The binder covers a largely nonpolar surface of the cryptic asc operon repressor from Enterobacteriaceae, formed by β-strands and their neighboring helices and loops. All structures and outcomes described here come from computer prediction, and none is a laboratory measurement.

Target sequence: MKYGDSSMTRGYEACRELLEEGIAFTALFACNDDMALGASKALHQAGLRIPQDISLFGFDDAPSAKWLEPALSTVYLPIDSMITTAIDQAIRLASGEELEPIPPFTGTLVLRDSVTTGPFFQSDC

Starting binder, a 65-residue minibinder: SPPPYGYRLAFLFEVDGEIPTVIIDGEGDLLEASKKAKEELEEEDEPAFDMIIDMLEQLIDKLEN

The two are predicted to dock like this:
Amino acid sequence: MKYGDSSMTRGYEACRELLEEGIAFTALFACNDDMALGASKALHQAGLRIPQDISLFGFDDAPSAKWLEPALSTVYLPIDSMITTAIDQAIRLASGEELEPIPPFTGTLVLRDSVTTGPFFQSDC
Amino acid sequence: SPPPYGYRLAFLFEVDGEIPTVIIDGEGDLLEASKKAKEELEEEDEPAFDMIIDMLEQLIDKLEN
Repeated sequence: MKYGDSSMTRGYEACRELLEEGIAFTALFACNDDMALGASKALHQAGLRIPQDISLFGFDDAPSAKWLEPALSTVYLPIDSMITTAIDQAIRLASGEELEPIPPFTGTLVLRDSVTTGPFFQSDC
Repeated sequence: SPPPYGYRLAFLFEVDGEIPTVIIDGEGDLLEASKKAKEELEEEDEPAFDMIIDMLEQLIDKLEN
């Protein structure tokens, strides 16, 4: 196993394996932006275009997502707020305080150029 | 030739150092495929899917508006 193994390497290898197995897919959802980056390399090496042949999604809206070509569609998470809330709740529960439920945190979808909504290009068949 | 189902979605998850893949065949465009994927993932009742399900819900809303 590579020292400091990255999600980019794992995303690349997983996507390449799908392509080598002949699994045809039209959209790929990677569980984080680094895996999406790795997958994009595998797709480009196979001669596939993003988003024209394959739509690509990441997750976590890393700073690099908007600088990719095409820019990566992903989900922003308010991680700092989530951590602060969890710590506050744990402290208040430990002190015996009765807490009101809070809504779960949700991410915010950020659509960029890596996704197309169109169907496949075979309208003339 | 076109794919048999229009949109086929591949999901790359990361579990215990492995990358399990989920393949979901949808009909029609991305909107319809996303609705099917949300339903199928919800049936698994697996907390690991919660974030992807939320993402799919937001994508569905965006595509409908």

The binder's first strand pairs with the backbone of target residues Thr26 to Cys31, while its second helix lies against target Phe29, Phe57, Leu109 and Leu111. Each variant is compared with the parent sequence, the best design up to that point. All substitutions are in the binder.

## Variant 1: positions 9 and 19

With p.Leu9Ile and p.Ile19Thr, the binder is expected to bind about as tightly as before. Strand residue 9 still meets target Phe29. In the loop, the smaller Thr19 keeps target Ala14 and Met35 but loses Arg10. New hydrogen bonds from binder Glu14 to target Ser7 and Asn32 may compensate. The starting design remains the parent sequence.

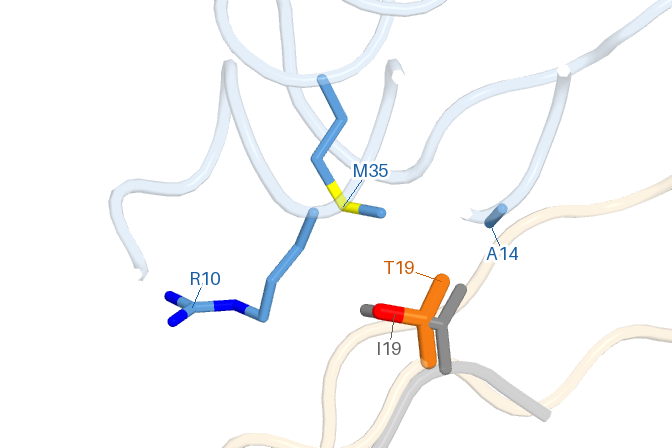
Close-up of p.Ile19Thr with target Arg10, Ala14 and Met35, showing the old side chain in gray, the new one in orange and target residues in blue. Only one of the repeated predictions is pictured each time, with dashes for its possible hydrogen bonds; only those that persist from model to model count as bonds in the text.

## Variant 2: position 23

The p.Ile23Glu substitution seems to hurt predicted binding. This second-strand residue originally just grazes the target's own Ile23, and glutamate sits more closely against it. Placing a charge beside a nonpolar side chain may be costly, and binder Asp54 also loses target Thr106. The substitution is dropped.

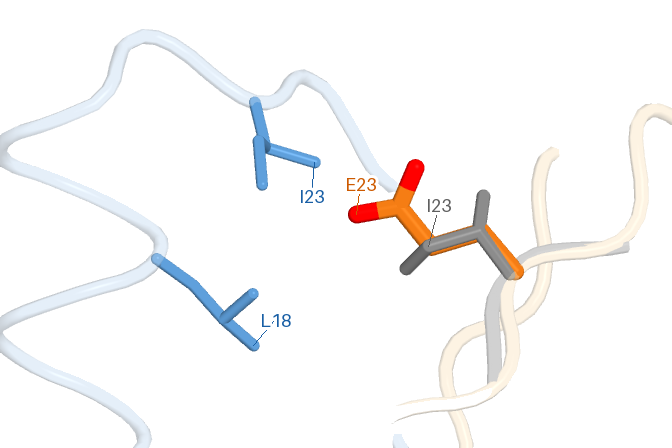
Binder p.Ile23Glu beside target Leu18 and Ile23.

## Variant 3: positions 6 and 55

After p.Gly6Phe and p.Met55Ser, the modelled interface is plausibly less stable. Loop residue 6 only brushes target Thr26 in either form. Met55, in the second helix, rests on target Phe29, Phe57, Phe59, Val75 and Leu109, whereas serine scarcely reaches Phe59 and Val75. Lost nonpolar packing is the likely cause, although the substitutions are not separated. Neither is kept.

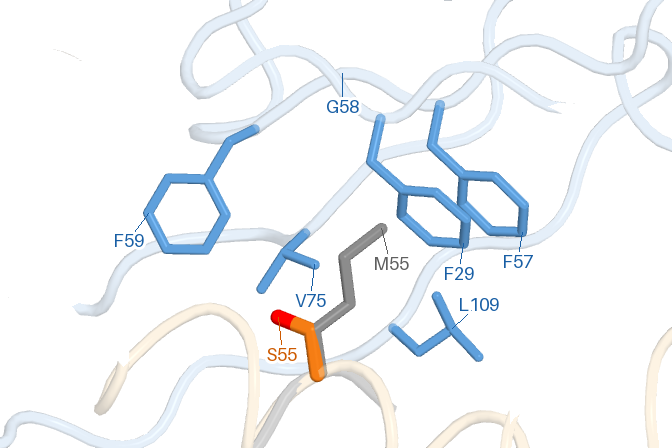
The p.Met55Ser substitution among target Phe29, Phe57, Phe59, Val75 and Leu109.

## Variant 4: positions 12 and 52

With p.Leu12Phe and p.Ile52Phe, the binder is expected to bind more tightly. In the first strand, Phe12 retains leucine's contacts with target Ala14 and Leu28 and adds Cys15, Leu18 and Met35. In the second helix, Ile52 has no consistent partner, but Phe52 reaches target Phe29, Ala30 and Cys31. Both rings appear to cover additional nonpolar surface, so the gain belongs to the pair. This variant becomes the parent sequence.

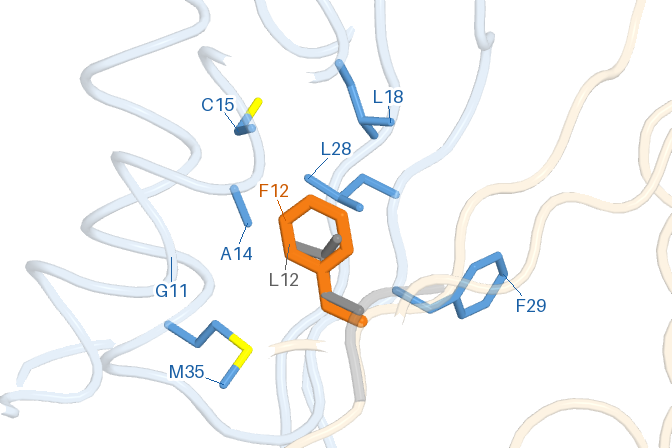
The p.Leu12Phe substitution with target Ala14, Cys15, Leu18, Leu28 and Met35.

## Variant 5: positions 8 and 14

Combining p.Arg8Leu and p.Glu14Val appears to weaken predicted binding. Leu8 preserves the strand pairing but lacks arginine's hydrogen bond to the backbone of target Ala24. In the loop, Val14 touches target Cys31 but gives up glutamate's salt bridge to Arg10 and its contact with Met35. Either polar loss could contribute, and the pair is discarded.

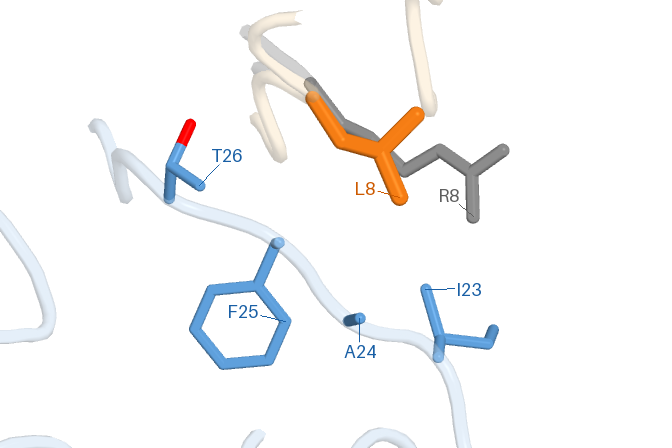
The p.Arg8Leu substitution alongside target Ile23, Ala24, Phe25 and Thr26.

## Variant 6: position 12

The modelled interface after p.Phe12Trp is plausibly as stable as before. Tryptophan keeps phenylalanine's partners and adds target Gly11, Ala30 and Ala39. Meanwhile, binder Ile19, Phe52 and Leu59 each lose some contact, which may offset the larger ring. The parent sequence keeps Phe12.

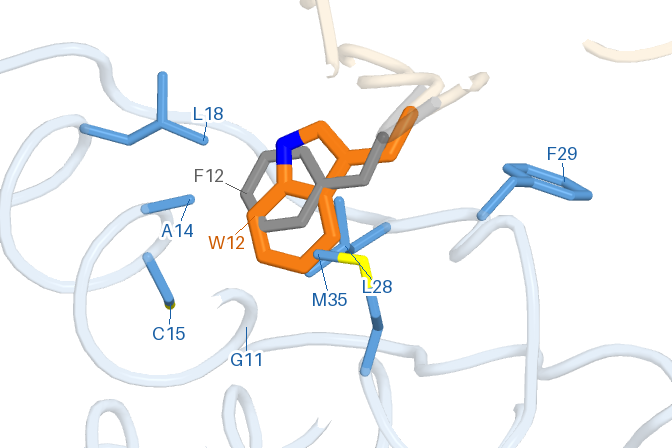
The p.Phe12Trp substitution with target Gly11, Ala14, Cys15, Leu18, Leu28 and Met35.

## Variant 7: positions 10 and 54

With p.Ala10Arg and p.Asp54Glu, the binder is expected to bind far less tightly. In the first strand, alanine touches target Phe25, and arginine extends to Leu18 and Leu28 as well. Helix residue 54 stays marginal, near target Thr106. A charge among nonpolar side chains is the more probable problem, though it is not tested alone. Neither substitution is retained.

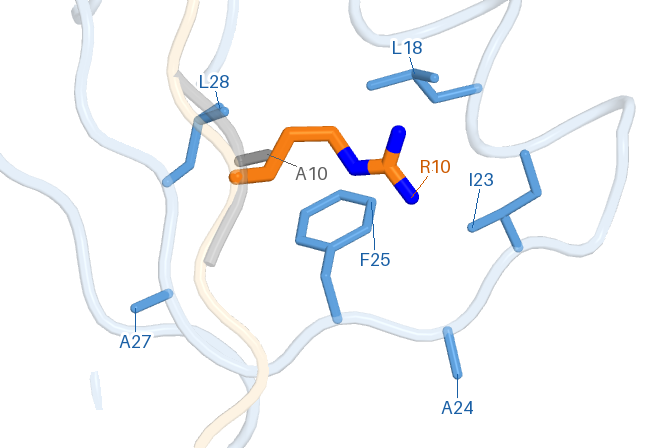
The p.Ala10Arg substitution near target Leu18, Phe25 and Leu28.

## Variant 8: positions 10 and 52

Together, p.Ala10Pro and p.Phe52Ile seem to hurt predicted binding severely. The binder can no longer be placed reliably, so its new contacts are unknown. Proline lacks the amide hydrogen that helps binder Ala10 pair with target Ala27 and Phe29, and isoleucine removes the ring that meets target Phe29, Ala30 and Cys31. Since the starting design docks with Ile52, disrupted strand pairing is the likelier explanation. The parent sequence stands.

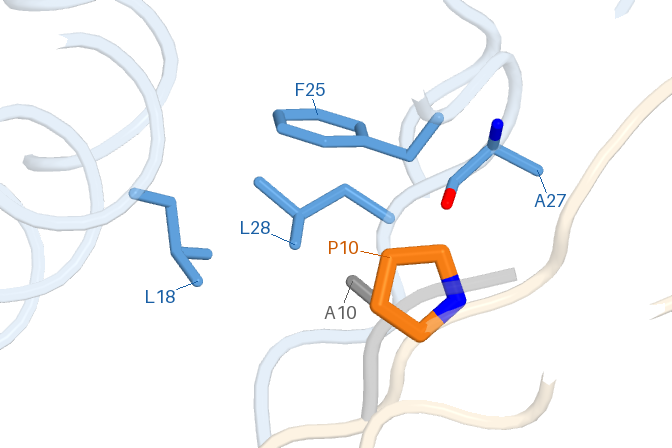
The p.Ala10Pro substitution with target Leu18, Phe25, Ala27 and Leu28.

## Variant 9: position 63

After p.Leu63Phe, the predicted interface is about as stable as before. Near the end of the second helix, both side chains touch only target Thr117, so the ring apparently finds nothing more to cover. Leu63 stays.

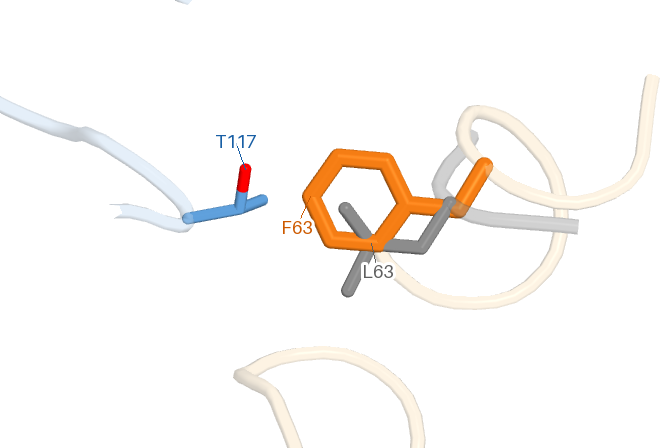
The p.Leu63Phe substitution next to target Thr117.

## Variant 10: positions 9 and 12

With p.Leu9Ile and p.Phe12Leu, weaker binding is expected. Residue 9 again keeps target Phe29. Leu12 holds target Leu28 and Met35 and picks up Ala30, but loses Ala14, Cys15 and Leu18. Because Ile9 is tolerated in variant 1, suspicion falls on the smaller side chain at position 12. Neither substitution is adopted.

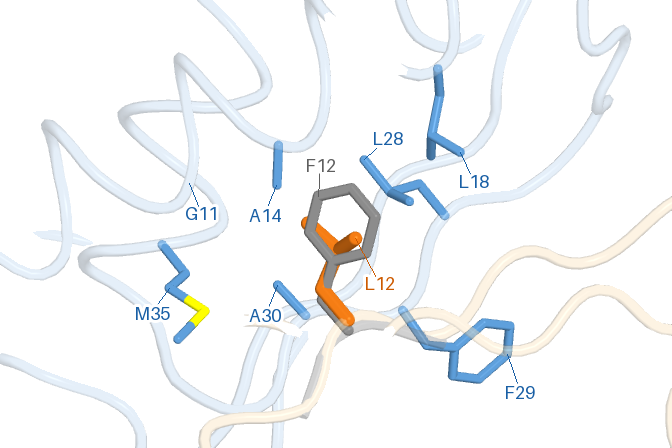
The p.Phe12Leu substitution with target Ala14, Leu18, Leu28, Ala30 and Met35.

## Variant 11: positions 11 and 62

The pair p.Phe11Ile and p.Lys62Asn appears to damage predicted binding greatly. Strand residue 11 still touches target Phe29, while the shorter helix residue Asn62 keeps Leu111 but loses Leu109. Binder Met51 and Phe52 both lose target Cys31, suggesting that the ring of Phe11 may help position the helix. The two effects cannot be separated, and the parent sequence is unchanged.

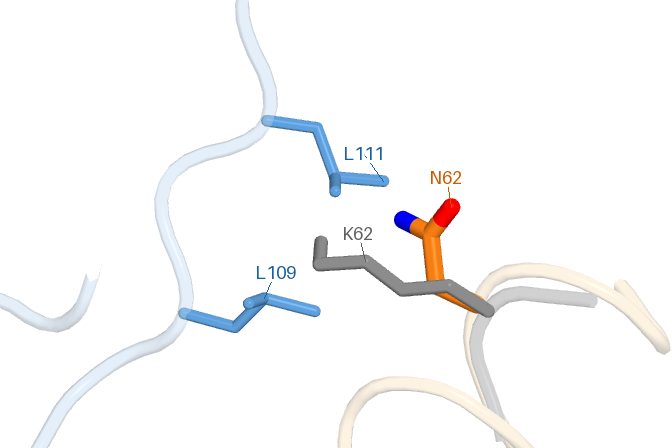
The p.Lys62Asn substitution beside target Leu109 and Leu111.

## Variant 12: positions 13 and 14

The modelled interface after p.Phe13Asp and p.Glu14Met is plausibly less stable. Loop residue 13 has little target contact in either form. Met14 lies against target Ser7, Arg10 and Met35 but cannot form glutamate's salt bridge. That loss recalls variant 5, although replacing binder Phe13 with a charge may also matter. Both substitutions are dropped.

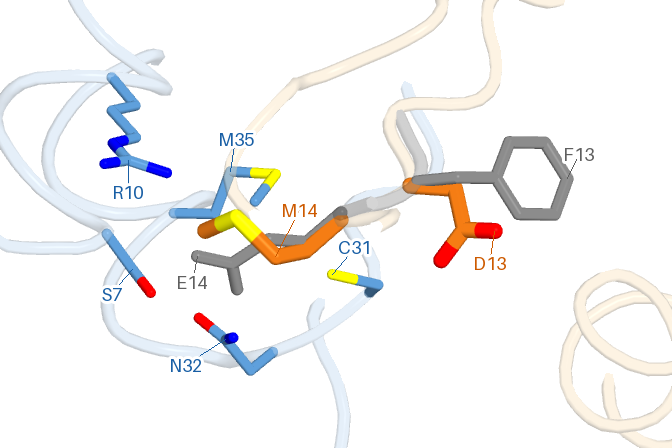
The p.Phe13Asp and p.Glu14Met substitutions with target Ser7, Arg10, Cys31, Asn32 and Met35.

## Variant 13: position 12

With p.Phe12Arg, the binder is expected to bind much less tightly. Arginine keeps the strand pairing, touches target Ala14 and Leu18, and donates a hydrogen bond to the Ala14 backbone. However, it loses target Cys15, Leu28 and Met35. The new bond probably cannot repay the lost packing and the charge in a nonpolar pocket. Phe12 is retained.

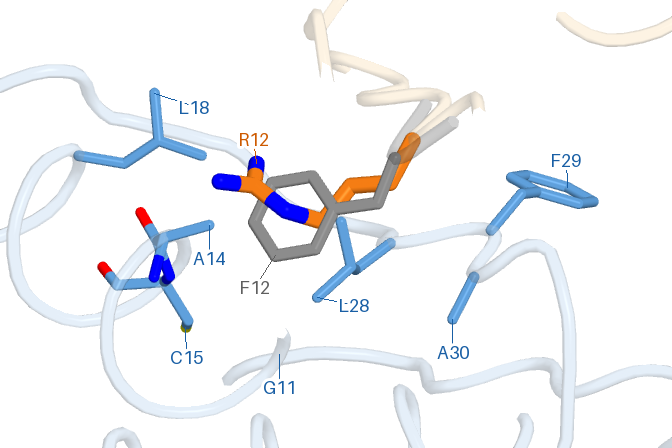
The p.Phe12Arg substitution with target Ala14, Cys15, Leu18 and Leu28.

## Variant 14: positions 9 and 10

Introducing p.Leu9Glu and p.Ala10Gln seems to hurt predicted binding badly, and no dependable bound arrangement emerges. In the parent sequence, these strand residues face target Phe29 and Phe25, respectively. Polar side chains presumably suit those aromatic surfaces poorly, but neither substitution can be singled out. The variant is discarded.

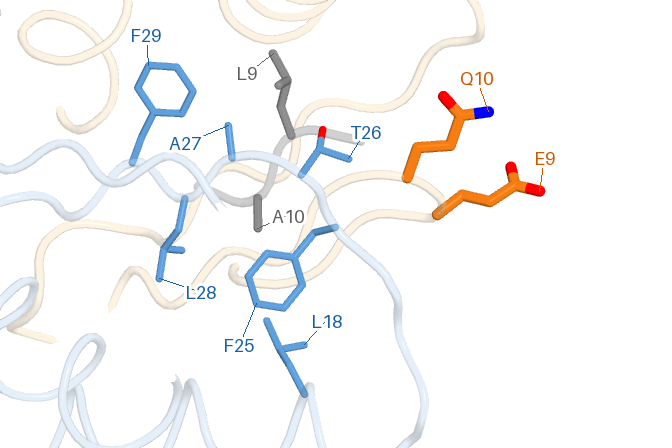
The p.Leu9Glu and p.Ala10Gln variant laid onto the parent's pose, with target Leu18, Phe25, Leu28 and Phe29.

## Variant 15: position 52

After p.Phe52Trp, the predicted interface is less stable. Tryptophan keeps target Phe29, Ala30 and Cys31 and adds Phe59. However, binder Met51 loses target Cys31, and binder Met55 loses target Phe57. The bulkier ring may crowd its helical neighbors. Phe52 stays.

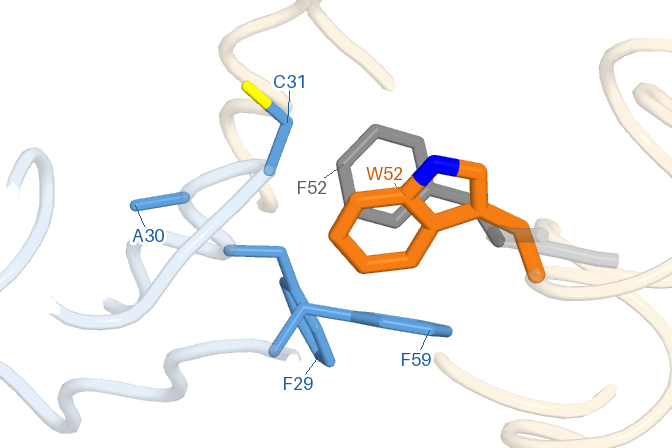
The p.Phe52Trp substitution with target Phe29, Ala30, Cys31 and Phe59.

## Variant 16: position 8

With p.Arg8Leu alone, the binder is expected to bind about as tightly as the parent sequence. Leucine loses the hydrogen bonds to target Ala24 and Ala27, but still rests on Ala24 and Phe25 and pairs with Thr26. This tolerance points to p.Glu14Val as the likely liability in variant 5. The parent sequence keeps Arg8.

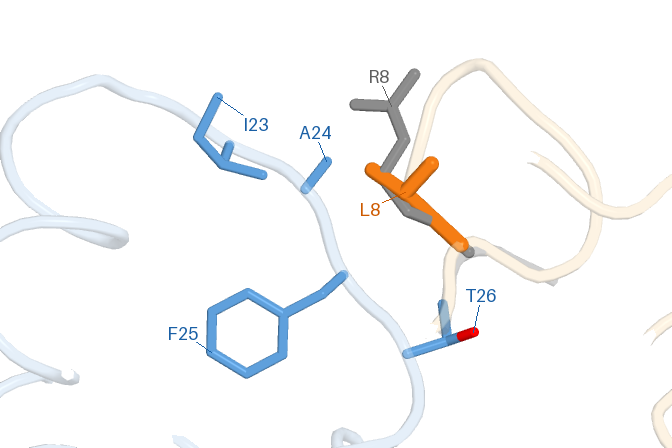
The p.Arg8Leu substitution near target Ala24, Phe25 and Thr26.

## Variant 17: positions 12 and 62

Combining p.Phe12Met and p.Lys62Ile seems to do little to predicted binding. Met12 keeps target Leu28 and Met35 and adds Gly11, but loses Ala14, Cys15 and Leu18. Ile62 keeps target Leu111 and loses Leu109. The contacts do not explain why this pair holds up when the Leu12 variant does not, though methionine's flexibility or the nonpolar Ile62 could compensate. Neither is carried forward.

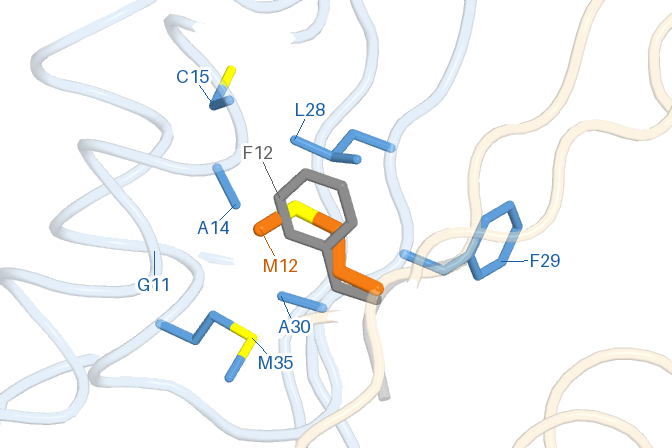
The p.Phe12Met substitution with target Gly11, Ala14, Cys15, Leu28 and Met35.

## Variant 18: position 10

The modelled interface after p.Ala10Val is plausibly more stable. Valine preserves the backbone pairing and the contact with target Phe25, and adds Leu18 and Leu28. Arginine reaches the same residues in variant 7, so the benefit probably lies in covering them with an uncharged side chain. Valine also suits β-strands. This variant becomes the parent sequence.

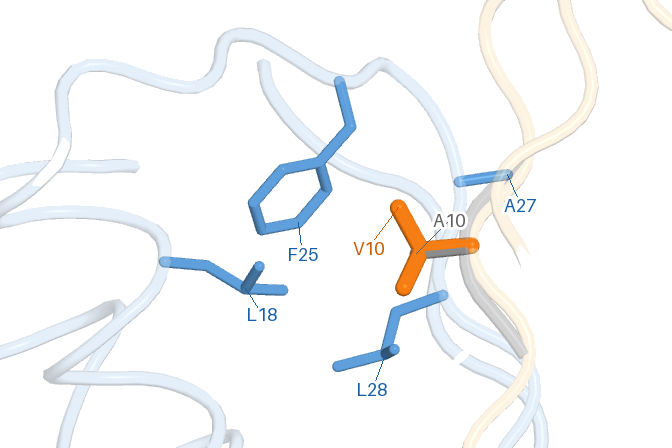
The p.Ala10Val substitution with target Leu18, Phe25, Ala27 and Leu28.

## Variant 19: positions 7 and 10

With p.Tyr7Glu and p.Val10Leu, predicted binding is about unchanged. Leu10 meets the same target residues as valine. Earlier in the strand, Glu7 trades tyrosine's packing on target Thr26 and hydrogen bond to the Thr116 backbone for a hydrogen bond to Thr26 and contact with Phe120. The exchange appears roughly even, and the parent sequence is retained.

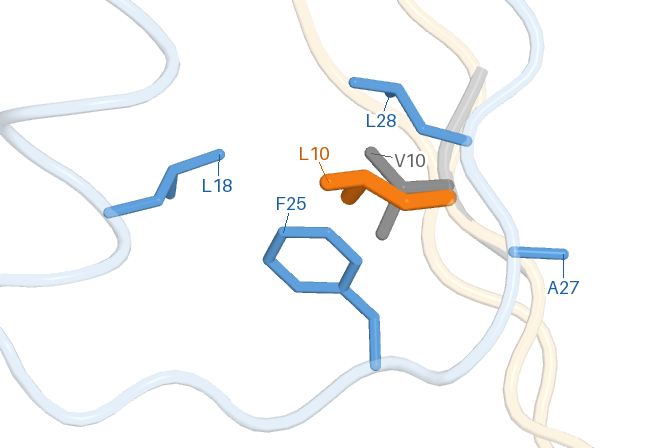
The p.Val10Leu substitution with target Leu18, Phe25, Ala27 and Leu28.

## Final design and target preferences

The best design is variant 18, which carries p.Ala10Val, p.Leu12Phe and p.Ile52Phe. It is predicted to bind far better than the starting design, with a confidently modelled interface.

Final binder sequence: SPPPYGYRLVFFFEVDGEIPTVIIDGEGDLLEASKKAKEELEEEDEPAFDMFIDMLEQLIDKLEN

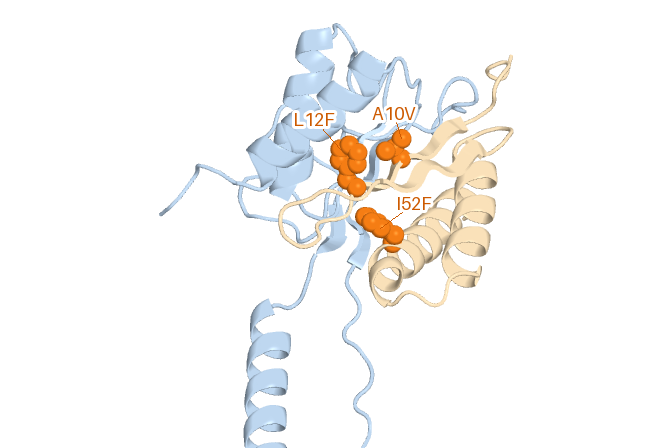
The final complex, with the target in pale blue, the binder in pale orange and side chains that differ from the start as orange spheres.

The predictions favor a binder strand that pairs with target Thr26 to Cys31 and carries nonpolar side chains at positions 9 to 12. Binder position 10 suits valine, or apparently leucine, against target Leu18, Phe25 and Leu28. Position 12 suits phenylalanine or tryptophan in the pocket around target Ala14, Leu28 and Met35, with methionine tolerated in one pairing.

On the binder's second helix, the predictions favor phenylalanine over tryptophan at position 52, facing target Phe29 to Cys31. Met55 and Leu59 cover target Phe29, Phe57 and Leu109, and Gln58 bonds to the backbone of target Gly107 and Leu109, although positions 58 and 59 are never varied. Binder Phe11, Met55 and Glu14, which forms the salt bridge to target Arg10, appear worth keeping, on evidence from paired substitutions only. Positions 8 and 63 tolerate the replacements tried.

The predictions disfavor charge at binder positions 12 and 23 and, less directly, proline or polar side chains at position 10 and charge at position 9. Added bulk appears useful only where it covers nonpolar target surface without disturbing the strand pairing or neighboring contacts.